The binder covers a target surface where β-strands bearing aromatic side chains are flanked by proline-rich loops. The target is a carboxypeptidase regulatory-like domain-containing protein from Planctomycetota.

Target sequence, possibly a single domain: MVTVKGVVKAGGKPVPHCKVGLFPDVEGFDPSKHGYGFGMTNDKGEFEIQHPNGTKGIFPGTYKVTFVAWVDSKGKAIPPETKPSEVPGGVKNLLPSKYEALSDTPERLTVSKEGAEANFDLSTQ

Starting minibinder, 77 residues: SLFHLNYGSMDPSFQKAMRDFERVAKENGVDEKKLKKFFKKLDIDFEKFLKKIEEPTNRGLMLLEQVLPFFKMYFAQ

This is the structural model for those sequences.
């Protein structure tokens, strides 16, 4: 497994509170053979890819990359123990919806044996 | 239901995702045994997953929305 770190920007500005998903760009997904993982950006838009169990890194491969920034009406992170239905003004996505959908995202990442620096500057449209 | 949960009492976001799970499972012949095997292959503790989606919290929703695409990729052709 190799390290994948990077920064998410949109229109040249860092995107905090963004979930970054790496989904194998393959025919016939097999979790015993293919990598998968996610990251969450900090206030500087920085993330590191990990398995849902917390193990850092991912297998080398080619990935479709998804992005979603779920925030409250004030653009603030949703606390992990909060019921989404109780968020004042509801939950919204700061990013264009195409980045959230695995079928629509234009973003790809190739991870080598040396890892990857995964820097993205997403469209705001 | 495949997860033995009352979806009607869940947060609306959970209800939508769980109905998608059930629809894909029905369409592809996924029973509880195949579901548990899938979670084992994904290295996600099935019982911990169930506990997190029973708690209608943002953490639970994020986990559910993280797993659903892999479930579709694995079973739906």

All structures and binding outcomes here are computed, and none is measured. Substitutions always refer to the binder, and each variant is built on and compared with the incumbent, the best design so far.

## Variant 1

Binder Arg59 rests on target Pro80 and forms a salt bridge with Glu81, while binder Gln66 meets target Phe38 and Pro52. Is the p.Arg59Ala, p.Gln66Met variant a weaker or stronger partner?

Stronger, by prediction, and it becomes the incumbent. Ala59 keeps the Pro80 contact without the salt bridge, and Met66 lies against target Phe23 and Phe38. Methionine plausibly suits these rings better than a polar amide, though either substitution could be responsible.

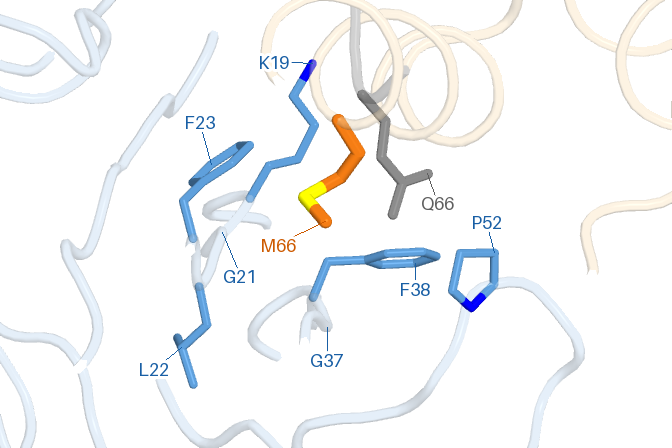
Close-up of p.Gln66Met, with the old side chain gray, the new one orange, and target residues including Phe23, Phe38 and Pro52 blue. Each close-up shows one of several predicted models, with close polar atoms joined by dashes; the text goes by what most predictions agree on, which may be fewer bonds.

## Variant 2

Binder Pro56 grazes target Lys83 and Pro84; binder Thr57 touches target Glu81 and Thr82 and hydrogen-bonds to Pro80's backbone. How do p.Pro56Met and p.Thr57Pro change binding?

They erode predicted binding and are dropped. Met56 reaches target Pro80, and Pro57 meets Glu81 and Lys83. Proline cannot donate threonine's hydrogen bond, which may contribute.

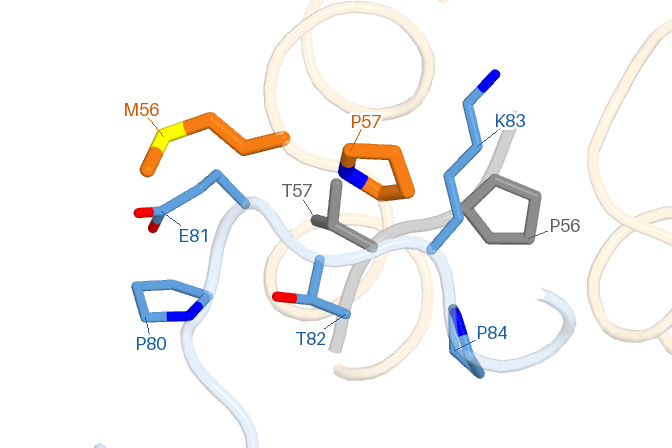
p.Pro56Met and p.Thr57Pro beside target Pro80 through Pro84.

## Variant 3

Binder Asn58 sits against target Ile78 and Pro80, hydrogen-bonding to Lys19 and Ile78's backbone, while binder Pro56 is peripheral. Are p.Pro56Gln and p.Asn58Phe good or bad for binding?

Good, the model predicts, and both are kept. Gln56 stays peripheral, while Phe58 trades the side-chain hydrogen bonds for contact with target Trp70. Aromatic packing may compensate, but its effect is not isolated.

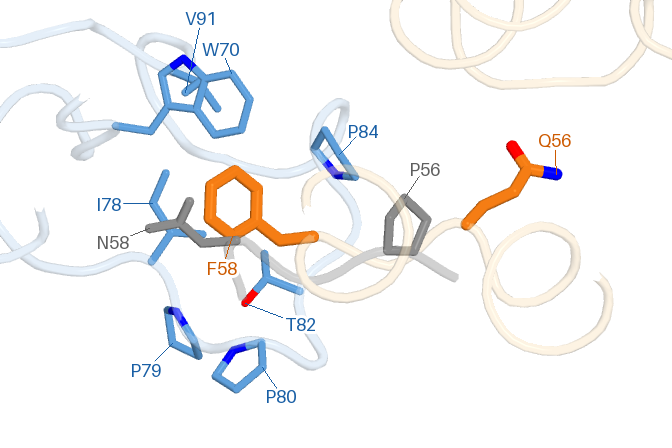
p.Asn58Phe and p.Pro56Gln with target Trp70, Ile78 and Pro80.

## Variant 4

Binder Asp43 touches target His51 and hydrogen-bonds to Asn53; binder Leu61 touches target Pro84. True or false: p.Asp43Ser with p.Leu61Lys would favor binding.

False; predicted binding is about the same, and the incumbent stays. Ser43 loses the hydrogen bond, while Lys61 lies along target Trp70 and Pro84. The effects may be small or may cancel.

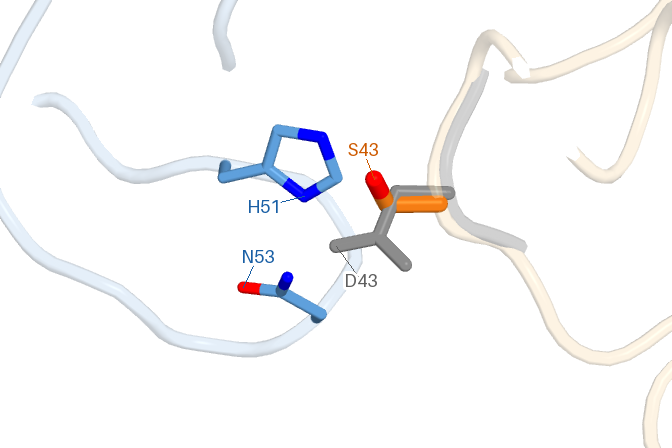
p.Asp43Ser near target His51 and Asn53.

## Variant 5

Binder Phe70 sits among target Phe23, Phe29 and Tyr36. What happens to binding with p.Phe70Leu?

It improves greatly in the prediction, and Leu70 is carried forward. Leucine touches the same rings, and binder Phe58 gains contact with target Thr82 and Pro84. The smaller hydrophobic side chain probably lets the helix seat better.

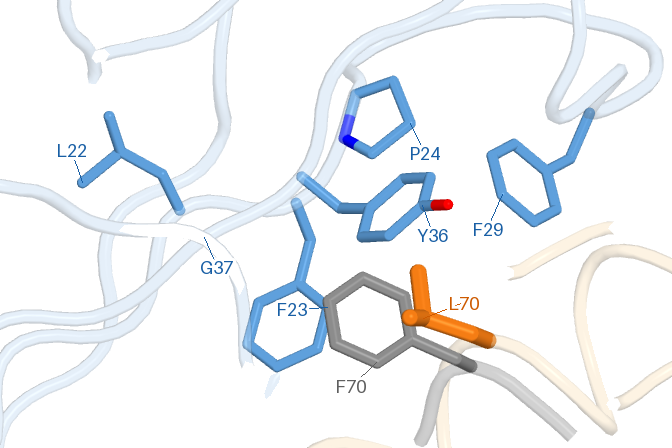
p.Phe70Leu among target Phe23, Phe29 and Tyr36.

## Variant 6

Binder Glu65 only brushes target Lys19 and Phe23. Is the p.Glu65Asp variant a weaker or stronger partner?

Apparently neither, as modelled, so Glu65 stays. Asp65 touches target Trp70 and forms a salt bridge with Lys19. The cost of stripping water from the charges may offset their attraction.

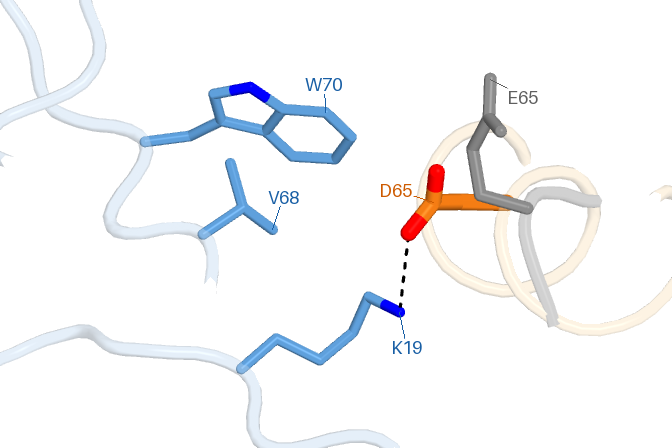
p.Glu65Asp beside target Lys19 and Trp70.

## Variant 7

The binder's own Phe38 grazes target Phe29, while binder Phe58 nestles among target Trp70, Ile78, Pro80, Thr82, Pro84 and Val91. How do p.Phe38Arg and p.Phe58Ser change binding?

They erode it severely in the model and are discarded. Arg38 finds no lasting partner, and Ser58 keeps the backbone hydrogen bonds but packs only against target Pro80. Emptying this pocket is a likely cause, though arginine could also disturb the binder's fold.

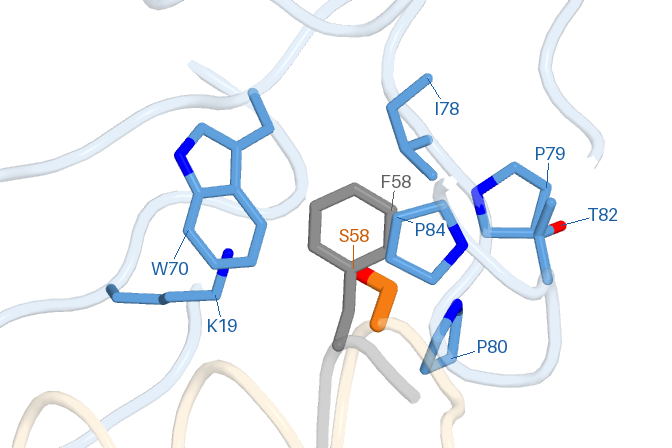
p.Phe58Ser with target Trp70, Ile78 and Pro80.

## Variant 8

Binder Phe58 still fills that pocket, and binder Pro69 touches target Phe23. Are p.Phe58Asn and p.Pro69Thr good or bad for binding?

Good, by prediction, and both enter the incumbent. Asn58 regains its hydrogen bonds to target Lys19 and Ile78, and Thr69 still touches Phe23. Removing a proline may relax the helix, so the result need not mean that asparagine beats phenylalanine.

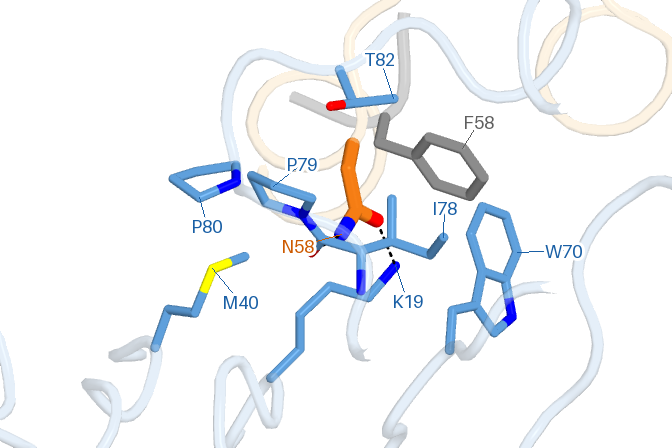
p.Phe58Asn with target Lys19, Ile78 and Pro80.

## Variant 9

Binder Glu55 lies near the like-charged target Glu81, and binder Leu63 covers target Phe38 and Pro52. True or false: p.Glu55Gly with p.Leu63His would favor binding.

False; computed binding hardly moves, and neither is kept. Gly55 skims target Lys83, and His63 retains leucine's partners. The charge repulsion may have cost little.

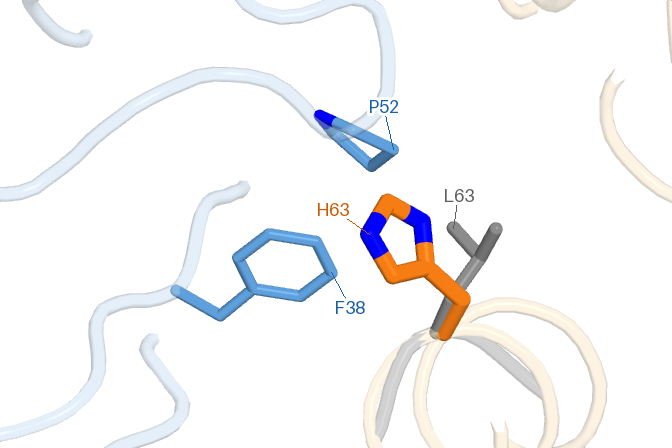
p.Leu63His against target Phe38 and Pro52.

## Variant 10

Binder Asn58 hydrogen-bonds to target Lys19 and Ile78, while binder Leu63 meets target Phe38 and Pro52. What happens with p.Asn58Met and p.Leu63Met?

Predicted binding weakens, and the incumbent stands. Met58 spreads through the pocket to target Trp70 and Val91 but lacks the amide's hydrogen bonds, and Met63 loses target Phe38. Broader packing apparently fails to repay these losses.

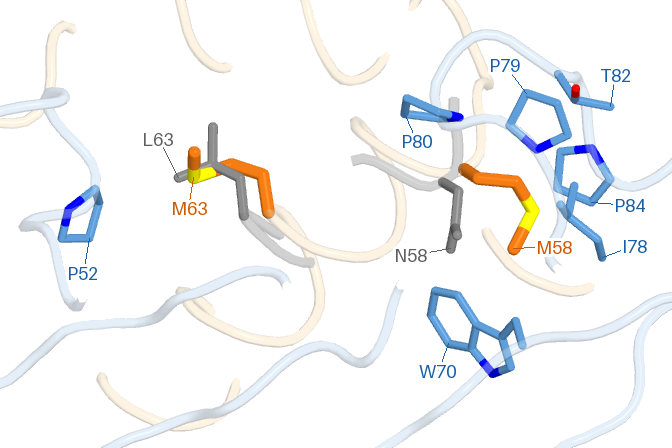
p.Asn58Met and p.Leu63Met with target Pro52, Trp70 and Ile78.

## Variant 11

Binder Gln56 skims target Thr82 through Pro84, and binder Thr57 leans on target Glu81. Is the p.Gln56Met, p.Thr57Ser variant a weaker or stronger partner?

Neither, the prediction suggests, and it is set aside. Both new residues keep the old contacts, so threonine's methyl group seems dispensable.

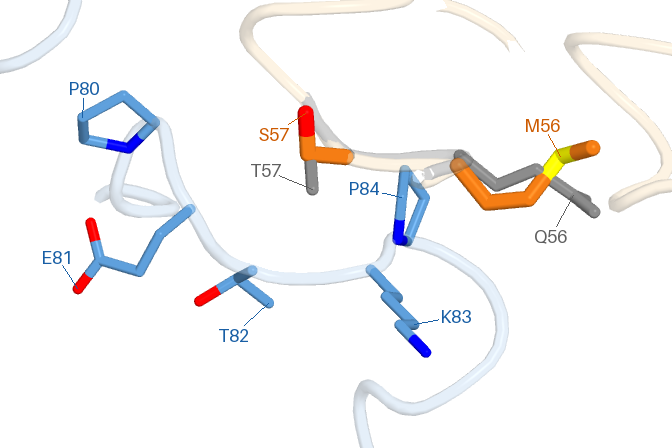
p.Gln56Met and p.Thr57Ser beside target Pro80 through Pro84.

## Variant 12

Binder Leu42 rests on target Pro31 and Tyr36, and binder Glu55 neighbors target Glu81. How do p.Leu42Met and p.Glu55Leu change binding?

They leave modelled binding much as it is and are not retained. Met42 adds target Phe29 and preserves the backbone hydrogen bonds to Tyr36 and His51, while Leu55 grazes Lys83. Removing the like charge again brings no evident benefit.

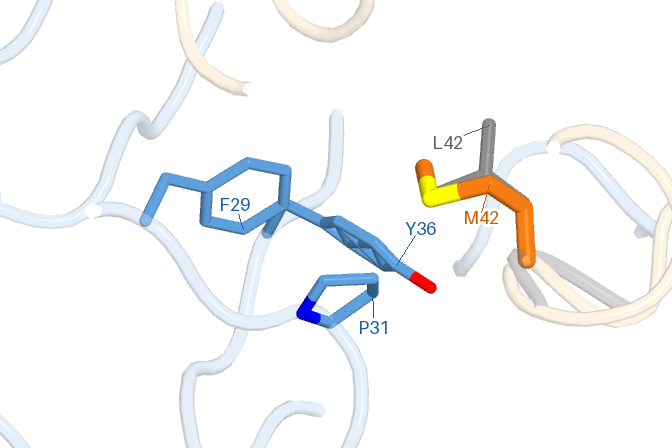
p.Leu42Met with target Phe29, Pro31 and Tyr36.

## Variant 13

Binder Asp43 hydrogen-bonds to target Asn53, and binder Thr57 touches target Glu81. Are p.Asp43Gly and p.Thr57Ser good or bad for binding?

Neither good nor bad, as computed, so the incumbent remains. Ser57 keeps its contact, while Gly43 gives up the bonds to Asn53. Water may readily replace them.

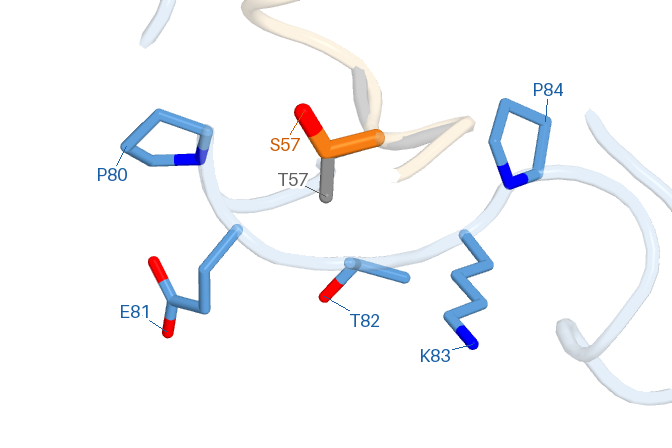
p.Thr57Ser near target Pro80, Glu81 and Thr82.

## Variant 14

Binder Thr57 meets target Glu81, and binder Asn58 bridges target Lys19 and Ile78. True or false: p.Thr57Phe with p.Asn58Tyr would favor binding.

False; the pair is predicted to disfavor binding and is dropped. Phe57 adds target Lys83, while Tyr58 reaches Met40 and hydrogen-bonds to Trp70's backbone. Losing asparagine's bonds or accommodating adjacent bulky rings may outweigh these gains.

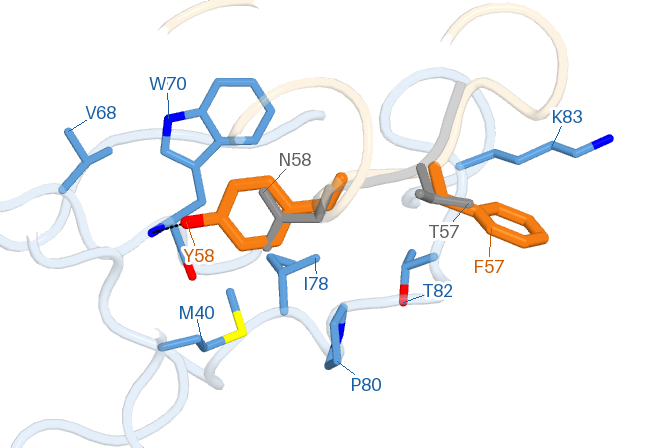
p.Thr57Phe and p.Asn58Tyr with target Met40, Trp70 and Lys83.

## Variant 15

Binder Met66 lies over target Phe23, Tyr36, Gly37 and Phe38, and binder Thr57 against target Glu81. What happens with p.Thr57Ser and p.Met66Phe?

Very little; expected binding is roughly unchanged, and neither is adopted. Both keep their partners, and Phe66 adds target Pro52. This patch seems to accept either large hydrophobic residue.

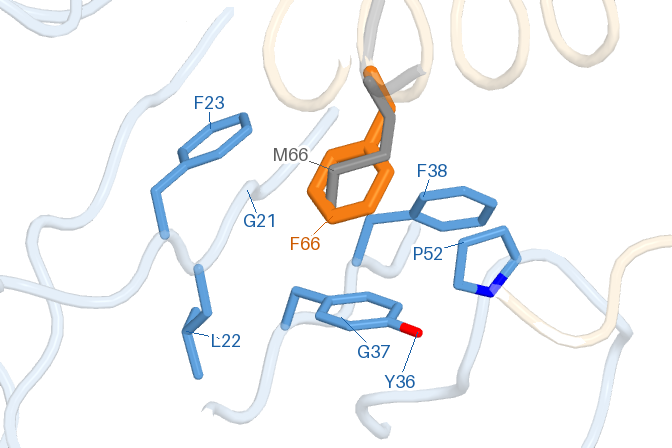
p.Met66Phe with target Phe23, Tyr36, Phe38 and Pro52.

## Variant 16

Binder Phe38 brushes target Pro31, while binder Met62 spans target Lys19, Phe38, Gly39 and Met40. Is the p.Phe38Met, p.Met62Gln variant a weaker or stronger partner?

Weaker, by prediction, so the incumbent holds. Binder Met38 makes no stable contact, and Gln62 retains only target Lys19. Lost nonpolar packing on the strand is the likely reason, although an effect of Met38 cannot be excluded.

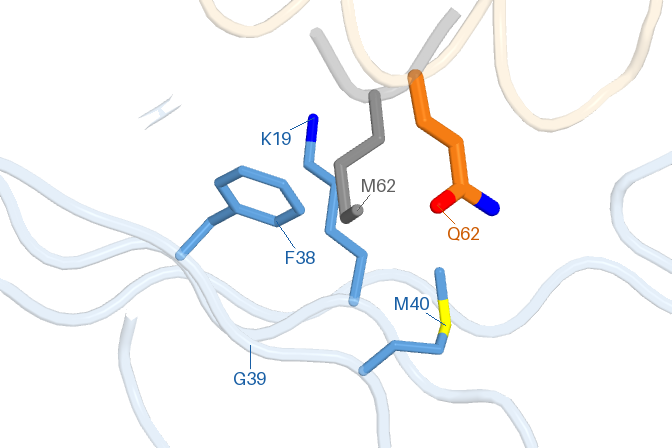
p.Met62Gln with target Lys19, Phe38, Gly39 and Met40.

## Variant 17

Binder Asn58 hydrogen-bonds to target Lys19 and Ile78, and binder Leu63 rests on target Phe38 and Pro52. How do p.Asn58Met and p.Leu63Val change binding?

They erode computed binding and are not kept. Met58 fills the pocket without side-chain hydrogen bonds, and the shorter Val63 scarcely reaches target Phe38. Either loss could explain the decline.

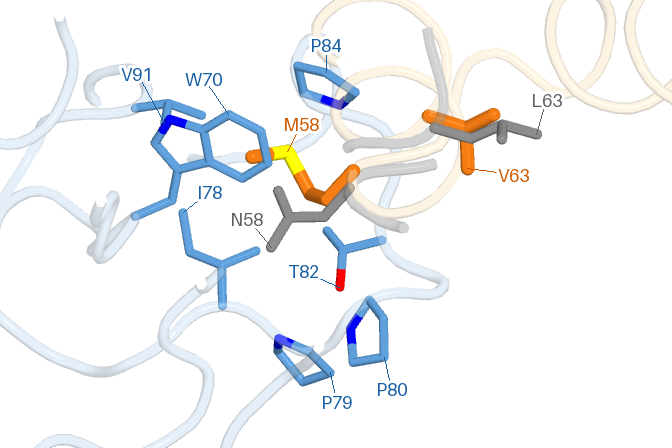
p.Asn58Met and p.Leu63Val with target Trp70, Ile78 and Val91.

## What the target wants

The best design overall is variant 8, predicted to bind far better than the start. It carries p.Pro56Gln, p.Arg59Ala, p.Gln66Met, p.Pro69Thr and p.Phe70Leu.

Its sequence: SLFHLNYGSMDPSFQKAMRDFERVAKENGVDEKKLKKFFKKLDIDFEKFLKKIEEQTNAGLMLLEMVLTLFKMYFAQ

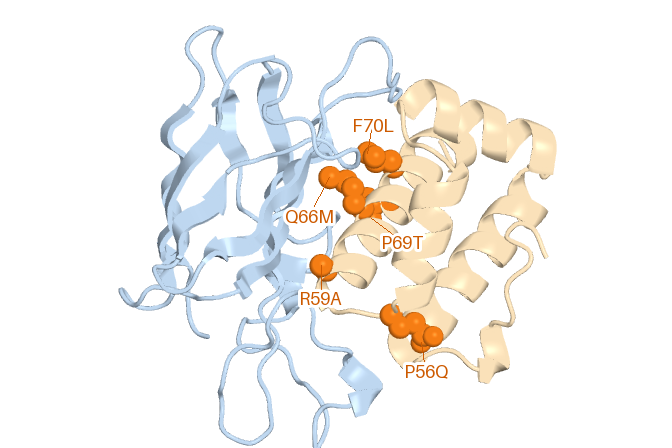
The final complex, with the target pale blue, the binder pale orange and side chains that differ from the start as orange spheres.

The predictions favor a binder helix that presents a hydrophobic face to target Phe23, Phe29, Tyr36 and Phe38. The clearest preference is leucine over phenylalanine at binder position 70. Methionine or phenylalanine suits position 66, and binder Met62, Leu63, Met73 and Tyr74 complete the face. Ala59 and Thr69 belong to improved variants, though neither is tested alone.

At the start of that helix, binder position 58 makes backbone hydrogen bonds to target Pro80 and Thr82. Asparagine, with its polar bonds, and phenylalanine, with its packing, both appear there in favored designs. Binder positions 42, 43 and 55 seem tolerant.

On the evidence of paired substitutions, the predictions argue against serine, methionine or tyrosine at 58, proline at 57, glutamine at 62, and side chains at 63 that lose hold of target Phe38. An extra salt bridge or broader contact does not by itself ensure stronger predicted binding.